The target is a bacterial DUF1554 domain-containing protein.

Target sequence: MKQHIFLLAAMAALGVVSSDRGQSIGAEGAQASPAMSFFVTSTGSKTANLGGLRGADKVCRDLASAVGLGNKTWRAYLSAERDPDNGNKPTDARSRIGTGPWSNAKGVVVAKDLDELHARKGDADVFLDERGQRVPGQWPDSPKPTVHDILTGSTADGRVMAGKTCNDWTSEASDQQAQVGHSDGLGPGGDPSGRYAIWNSSHENGSCADTAPRGGAGRIYCFAAK

Starting nanobody, numbered sequentially along the chain: QVQLVESGGGLVQAGGSLRLSCAASGLTFSLFGVGWFRQAPGKEREFVAAIYDHGFTKYADSVKGRFTISRDNSKNTQYLQMNSLKPEDTAVYYCAASLGDEDLVLENVDYWGQGTQVTVSS

Backbone model:
């Protein structure tokens, strides 16, 4: 499915005169669309210790700031089993990200609301990083290694998956693990379960000590919660 | 260091059976797509069978119904049971593994075993 909807890349501000301080505009470099409210992080983590939900949210904010959108309220799409900012109760990833709509770095709408978001499949041309690049995965001619495993700790419906959050994103233990999804919705073909198409909940990653072996890099999804 | 070591090849009469084994070290088979390819003299290496992390299996059309792939996670070993063997099954059989949740196809194989010869006489 891929070809559908895009082609609407809005050019972001360019920097020219010294940005100087922030308003000069040049015509260089790709910038995120001002409408960007969703991205896959372009950087990762060797382990699943992200510093908890707060550390992960900081990664989202820092990457968004690097492309000029740090003033939105960015939240990582991660569930936690005992969230210190929620009275040590569970927090579902879907509850952290607002209600949509969300658009990627090229201005393409990812989903209009939570129901549409959790009903769609992964897609390499939609689930882009904050600079508008496709995440290396199993789409044709993708670079290796595959890094389409994105940490979520969540069910397909965006709710906490107990035992699959790497101790709420603080673990580096090899005998603990995280649930991941496939940002491109791809994997071995012909599987009747359809599990590989699920952008937020395909399988577990096998280890909190090393996010790479099953096809990841410790990347996360970031959403603007308004 | 990843090593894949095949065993169980040999000479067998047409209609007979063999079971190939592949034991892995440095790689946990249950986490990846693993399986078998074969290469007959003068031919390209071709896919035979795969088993994936959740137990889903695939087979080449030429072996469906006759070959069965399985694994024993406690021994980190996969098996290919080959029944009703035909002379055209004669080949070197290679254990293979693919990382990253990829289809087990020739261009996606990350690790190969050394191969074990299967010869089916008529």
């Amino acid at each position: 499915m891929k070809q559908h909807i895009f082609l609407l890349a809005a050019m972001a501000a360019l920097g020219v005169v010294s940005s100087d301080r922030g308003q000069s505009i040049g015509a260089e470099g790709a910038q995120a669309s001002p409408a960007m409210s969703f991205f896959v992080t372009s950087t990762g983590s060797k382990t699943a210790n992200l510093g908890g939900l707060r550390g992960a949210d900081k990664v989202c904010r820092d990457l968004a700031s690097a492309v000029g959108l740090g003033n939105k309220t960015w939240r990582a799409y991660l569930s936690a089993e005992r969230d210190p900012d929620n009275g040590n109760k569970p927090t579902d990833a879907r509850s952290r990200i607002g209600t949509g709509p969300w658009s990627n770095a090229k201005g393409v709408v990812v989903a209009k609301d939570l129901d549409e978001l959790h009903a769609r499949k992964g897609d390499a041309d939609v689930f882009l990083d904050e600079r508008g690049q496709r995440v290396p995965g199993q789409w044709p001619d993708s670079p290796k290694p595959t890094v389409h495993d994105i940490l979520t700790g969540s069910t397909a419906d965006g709710r906490v998956m107990a035992g699959k959050t790497c101790n709420d994103w603080t673990s580096e233990a090899s005998d603990q693990q995280a649930q991941v999804g496939h940002s491109d919705g791809l994997g071995p073909g012909g599987d009747p379960s359809g599990r590989y198409a699920i952008w937020n909940s395909s399988h577990e990653n096998g280890s909190c000590a090393d996010t790479a072996p099953r096809g990841g890099a410790g990347r996360i999804y970031c959403f603007a919660a308004k | 260091q990843v090593q894949l070591v095949e065993s169980g090849g040999g000479l067998v009469q047409a209609g007979g059976s063999l079971r190939l084994s592949c034991a892995a070290s440095g790689l946990t088979f249950s986490l990846f797509g693993v399986g078998w390819f074969r290469q007959a003299p003068g031919k390209e290496r071709e896919f035979v069978a795969a088993i994936y992390d959740h137990g889903f299996t695939k087979y080449a059309d030429s072996v469906k119904g006759r070959f069965t792939i399985s694994r024993d996670n406690s021994k980190n070993t996969q098996y290919l049971q080959m029944n009703s063997l035909k002379p055209e099954d004669t080949a070197v059989y290679y254990c293979a593994a693919s990382l990253g949740d990829e289809d087990l196809v020739l261009e996606n194989v990350d690790y190969w075993g050394q191969g074990t010869q299967v010869t089916v006489s008529s």

All structures, and all gains or losses in binding, are computed rather than measured.

## Candidate 1

The mutation is leucine 99 to glutamine in the binder's CDR3, where the leucine only grazes target Pro213. It is predicted to improve binding and is carried forward. Gln99 hydrogen-bonds to the backbone of target Thr146 and Ala212 and rests against Gly215. Its amide probably helps by engaging backbone groups that a hydrocarbon side chain cannot.

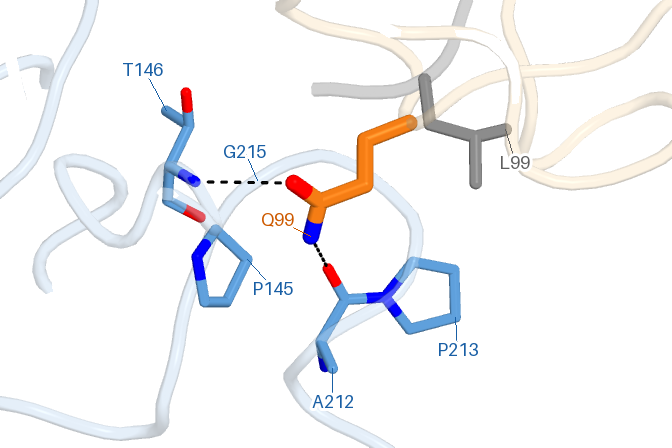
Leucine 99 (gray) to glutamine (orange), with target Thr146, Ala212, Pro213 and Gly215 (blue). The close-ups each come from a single predicted structure, whose polar contacts are dashed; the text goes by what most predictions agree on, which may be fewer bonds.

## Candidate 2

This candidate combines valine 34 to threonine, histidine 54 to phenylalanine and glutamine 99 to leucine. Val34 has no stable target contact, His54 hydrogen-bonds to target Asp191 and Tyr196, and Gln99 bonds to the target backbone. Predicted binding is about the same, and the mutations are not kept. Phe54 lies against target Arg195, Tyr196 and His203, while Leu99 loses the backbone bonds. Aromatic packing may offset that loss, but its effect is not isolated.

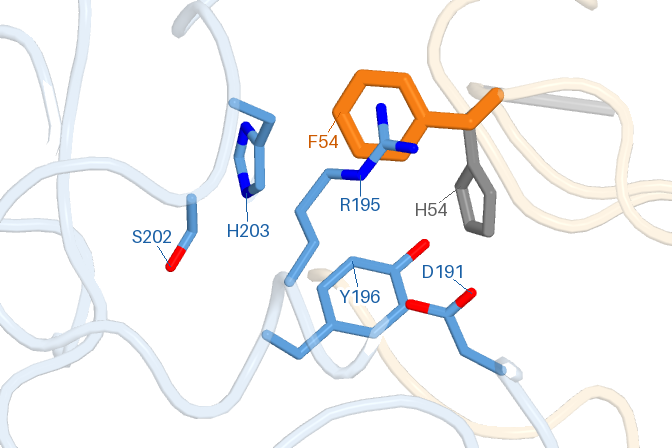
Histidine 54 to phenylalanine, with target Asp191, Arg195, Tyr196 and His203.

## Candidate 3

Valine 105 to threonine alters a CDR3 residue with no lasting target contact. The candidate underperforms in silico. Thr105 does not engage the target either, although binder Asp101 loses packing against target His148 and Arg214. The contacts offer no direct explanation; an effect on loop shape is possible.

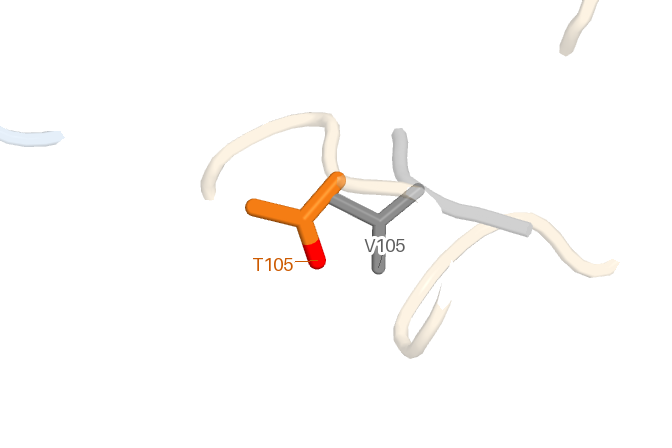
Valine 105 to threonine, with no target residue near enough to draw.

## Candidate 4

Phenylalanine 56 to asparagine replaces a CDR2 ring lying along target Gly190, Asp191 and Pro192. Predicted binding hardly changes, and Phe56 stays. Asn56 still touches Pro192 and hydrogen-bonds to the backbone of target Gly189, a bond that binder Lys58 loses. The gains and losses appear to balance.

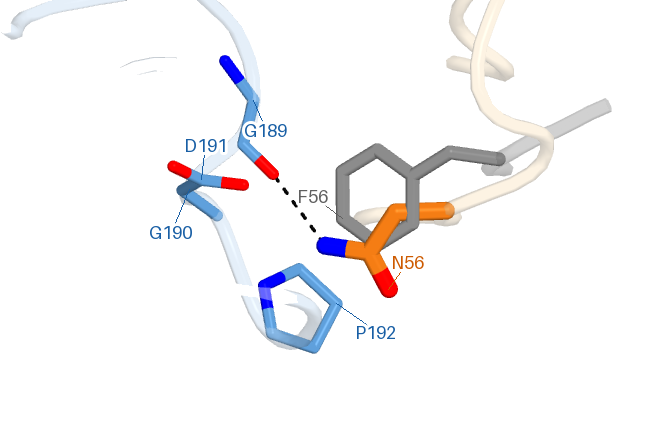
Phenylalanine 56 to asparagine, with target Gly189 through Pro192.

## Candidate 5

Glutamine 99 to lysine changes the residue bonded to the backbone of target Thr146 and Ala212. The variant is predicted to bind worse. Lys99 merely brushes target Pro213, and binder Gly100 loses its backbone bond to that proline. A long polar side chain thus seems insufficient here; the amide's ability to both donate and accept hydrogen bonds may matter.

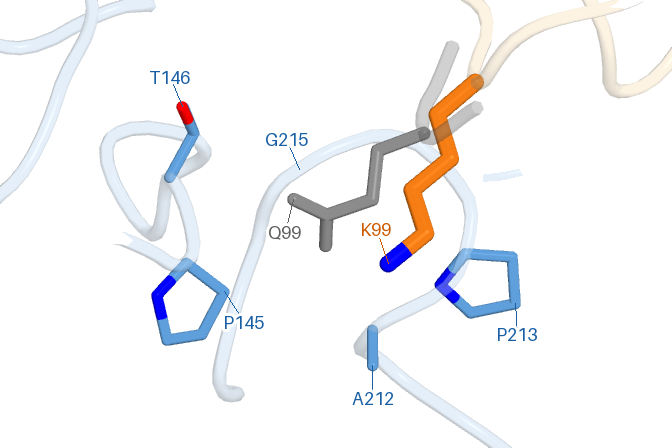
Glutamine 99 to lysine, with target Thr146, Ala212 and Pro213.

## Candidate 6

Aspartate 103 to glutamate lengthens a CDR3 residue that touches target Pro188 and hydrogen-bonds to the backbone of Gly189. The candidate is level with the best design so far in silico and is not adopted. Glu103 makes the same contacts, suggesting that either acid fits.

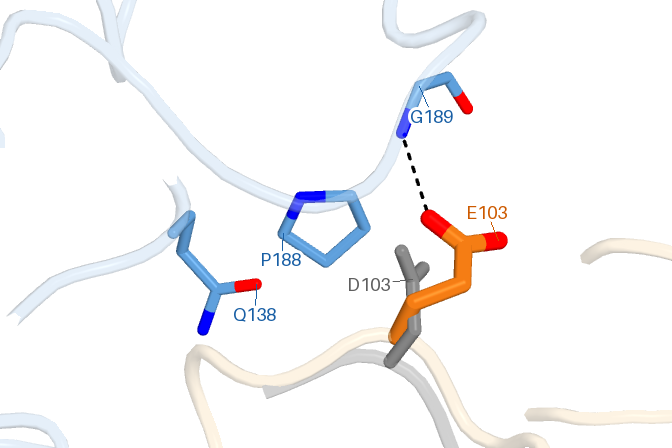
Aspartate 103 to glutamate, with target Gln138, Pro188 and Gly189.

## Candidate 7

Histidine 54 to tryptophan, glutamine 99 to tyrosine and aspartate 103 to phenylalanine are made together. The old residues all hydrogen-bond to the target: His54 to Asp191 and Tyr196, Gln99 to Thr146 and Ala212, and Asp103 to Gly189. The combination is predicted to impair binding severely. No reliable bound structure emerges, so the new contacts are unknown. Bulky rings may crowd these polar sites, but no single mutation can be blamed.

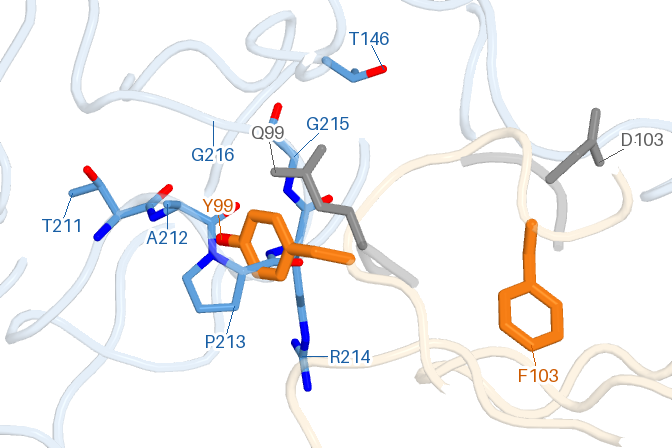
Glutamine 99 to tyrosine and aspartate 103 to phenylalanine, overlaid on the earlier design's pose, with target Thr146 and Thr211 through Gly216.

## Candidate 8

Phenylalanine 29 to serine accompanies histidine 54 to phenylalanine and glutamine 99 to leucine. Phe29, in CDR1, has no persistent target contact, whereas His54 and Gln99 make the hydrogen bonds just described. Predicted binding is essentially unchanged, and none of the mutations is retained. Ser29 stays clear of the target, Phe54 meets target Arg195 and His203, and Leu99 forfeits the backbone bonds. Binder Phe32 gains packing against target Pro188, Tyr196 and Arg214, so opposing effects may cancel.

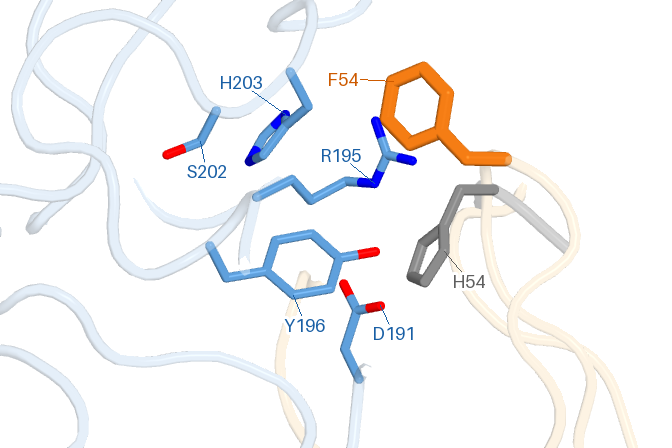
Histidine 54 to phenylalanine, with target Arg195, Tyr196 and His203.

## Candidate 9

Aspartate 101 to asparagine neutralizes a CDR3 residue that hydrogen-bonds to target His148, His182 and His203, packs against Arg214 and lies near Asp149. This is predicted to impair binding. Asn101 is left with only a hydrogen bond to target Tyr196, and binder Gln99 loses its backbone bonds. The histidine-rich site probably favors a carboxylate enough to outweigh repulsion from Asp149.

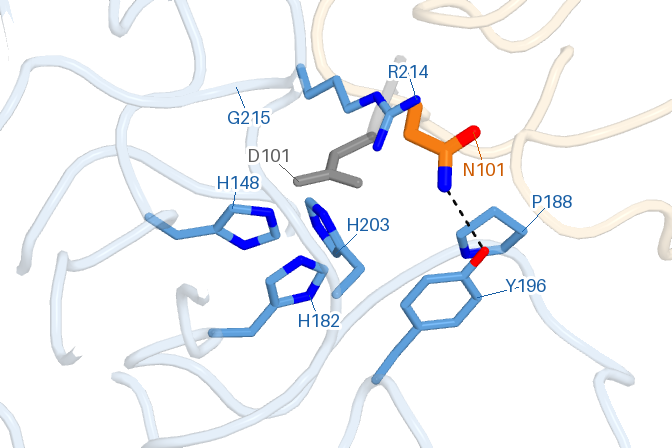
Aspartate 101 to asparagine, with target His148, His182, Tyr196, His203 and Arg214.

## Candidate 10

Glutamate 102 to threonine shortens a CDR3 residue that touches target Gln138 and hydrogen-bonds to Thr146. The two versions perform similarly in silico, and Glu102 remains. Thr102 packs against both target residues without the hydrogen bonds, which suggests that neither those bonds nor the charge is essential.

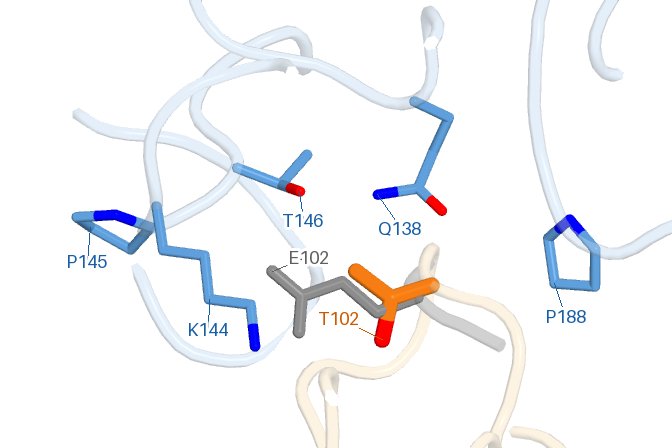
Glutamate 102 to threonine, with target Gln138, Lys144 and Thr146.

## Candidate 11

The mutations are leucine 31 to isoleucine, tyrosine 52 to glutamate and phenylalanine 56 to valine. Leu31 contacts target Gly206, Pro213 and Arg214, Tyr52 rests on target Pro188, and Phe56 covers target Gly190 through Pro192. The candidate is predicted to bind far worse and cannot be placed on the target with confidence. Losing both rings along this proline- and glycine-rich loop is a plausible cause, though the mutations are not separated here.

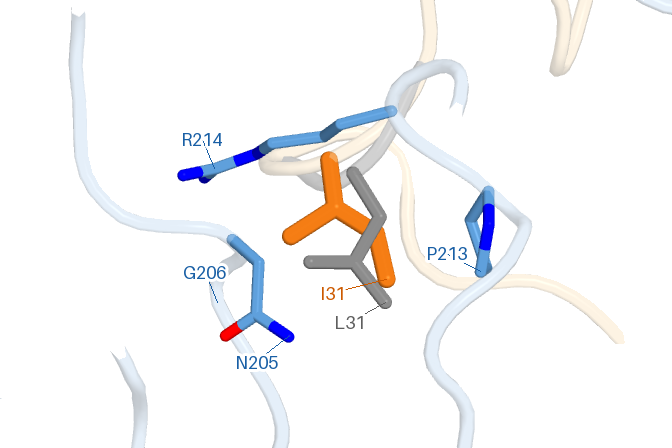
Leucine 31 to isoleucine, overlaid on the earlier design's pose, with target Gly206, Pro213 and Arg214.

## Candidate 12

Aspartate 53 to threonine changes a CDR2 residue that forms a salt bridge with target Arg214. In silico, it underperforms the best design so far. Thr53 still touches the arginine but cannot pair with its charge, and binder Gln99 and Asp101 also lose contacts. The acid may help hold this part of the interface in register.

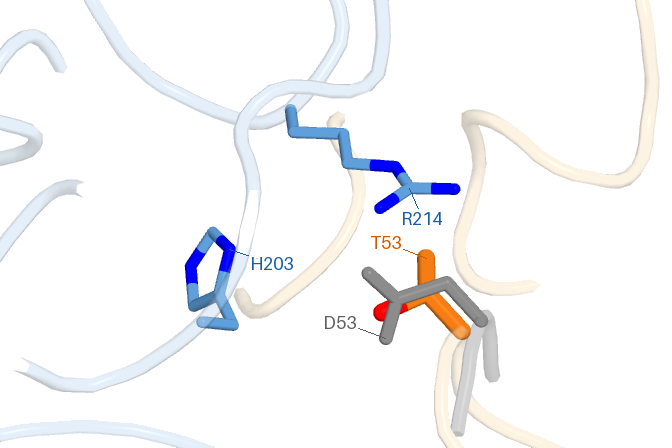
Aspartate 53 to threonine, with target His203 and Arg214.

## Candidate 13

Tyrosine 52 to leucine replaces the CDR2 ring that sits against target Pro188. Much worse binding is predicted, with no dependable model of the complex. Aromatic rings stack well on proline, and neither leucine here nor glutamate in candidate 11 supplies such a flat face, which may explain both outcomes.

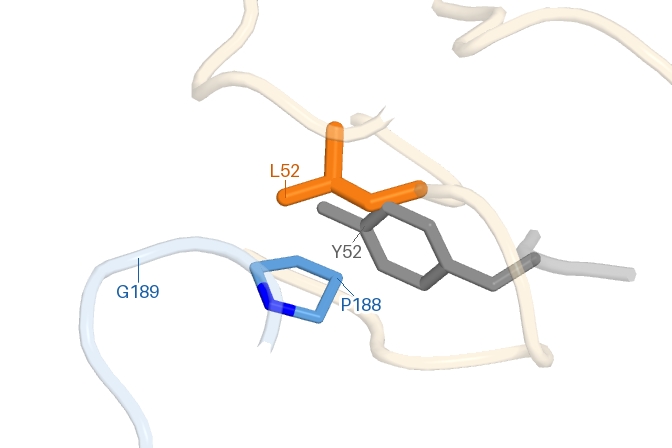
Tyrosine 52 to leucine, with target Pro188 and Gly189.

## Candidate 14

Phenylalanine 29 to serine is made alone, replacing a ring with no stable target contact. It is predicted to improve binding greatly and is carried forward alongside Gln99. Ser29 only skims target Pro213, but binder Ser30 gains a hydrogen bond to target Arg214, and binder Phe32 settles against target Pro188 and Tyr196. Binder Asp53 loses its salt bridge. The benefit is probably indirect, through a rearranged CDR1. In candidate 8, the accompanying mutations may have masked it.

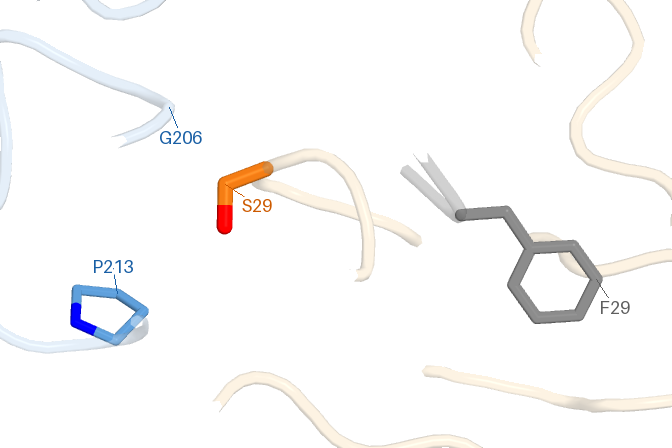
Phenylalanine 29 to serine, with the old binder overlaid on the new pose beside target Gly206 and Pro213.

## Candidate 15

This candidate joins leucine 31 to isoleucine, glycine 33 to serine and aspartate 103 to glutamate. Leu31 now only grazes target Arg214, Gly33 has no lasting contact, and Asp103 engages target Pro188 and Gly189. The variant outperforms the best design so far in silico, and all three mutations are kept. The backbones of Ile31 and binder Ser29 hydrogen-bond to Arg214, Ser33 stays off the target, and Glu103 retains the Gly189 bond. A better CDR1 fit is plausible, since Glu103 alone was neutral earlier, but individual credit cannot be assigned.

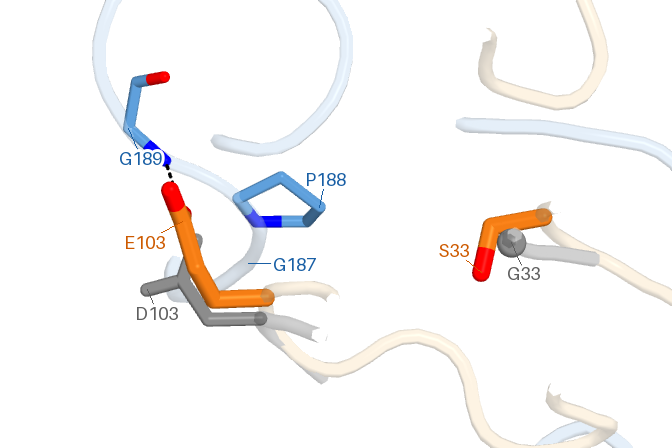
Aspartate 103 to glutamate and glycine 33 to serine, with target Gly187, Pro188 and Gly189.

## Candidate 16

The mutations are serine 29 to phenylalanine, isoleucine 31 to leucine and glutamate 103 to aspartate. Ser29 and Ile31 bond through their backbones to target Arg214, and Glu103 bonds to target Gly189. The candidate is predicted to bind much worse. Phe29 leaves the target, Leu31 packs against target Gly206, Pro213 and Arg214, and Asp103 keeps the Gly189 bond. Binder Phe32 loses target Pro188, Tyr196 and His203, consistent with undoing the CDR1 rearrangement inferred in candidate 14.

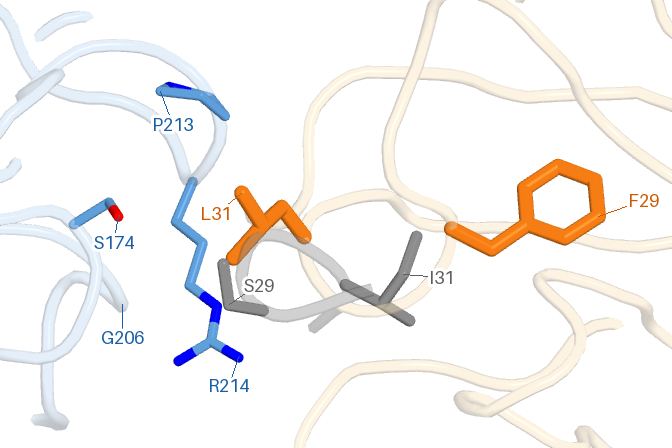
Isoleucine 31 to leucine and serine 29 to phenylalanine, with target Ser174, Gly206, Pro213 and Arg214.

## Overall best design

Candidate 15 is the best overall. It differs from the start by Ser29, Ile31, Ser33, Gln99 and Glu103, and is predicted to bind far better, with a confidently modelled interface.

Final sequence: QVQLVESGGGLVQAGGSLRLSCAASGLTSSIFSVGWFRQAPGKEREFVAAIYDHGFTKYADSVKGRFTISRDNSKNTQYLQMNSLKPEDTAVYYCAASQGDEELVLENVDYWGQGTQVTVSS

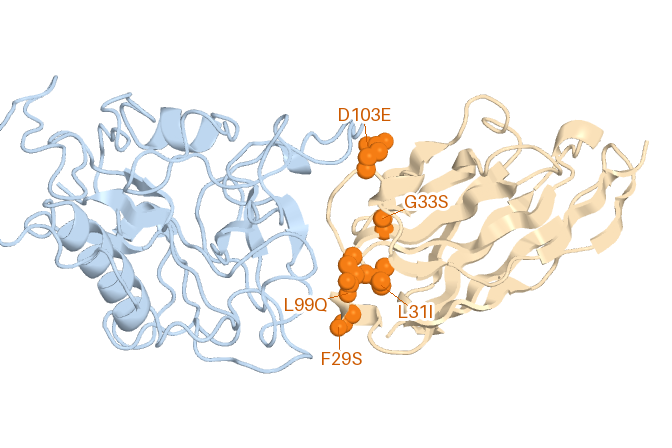
The final complex, with the target pale blue, the binder pale orange and the mutated side chains as orange spheres.

## What the predictions favor

In the binder's CDR1, the predictions favor serine over phenylalanine at position 29. In the best design, the backbone of residues 29 to 31 engages target Arg214, while Phe32 packs among target Pro188, Tyr196 and His203.

In CDR2, they favor aromatic Tyr52 against target Pro188, and aspartate over threonine at 53, although Asp53 ends up bonded to target Tyr196 rather than Arg214. Position 56 accepts phenylalanine or asparagine, and 54 tolerates phenylalanine in the combinations tried.

In CDR3, they favor the Asp101 carboxylate among the target histidines, and glutamine over leucine or lysine at 99, though its early backbone bonds are absent from the final model. Position 102 accepts threonine, and 103 takes either acid.

The predictions argue against removing the ring at 52, neutralizing 53 or 101, replacing Val105 with threonine, and placing bulky aromatics at 54, 99 and 103 together.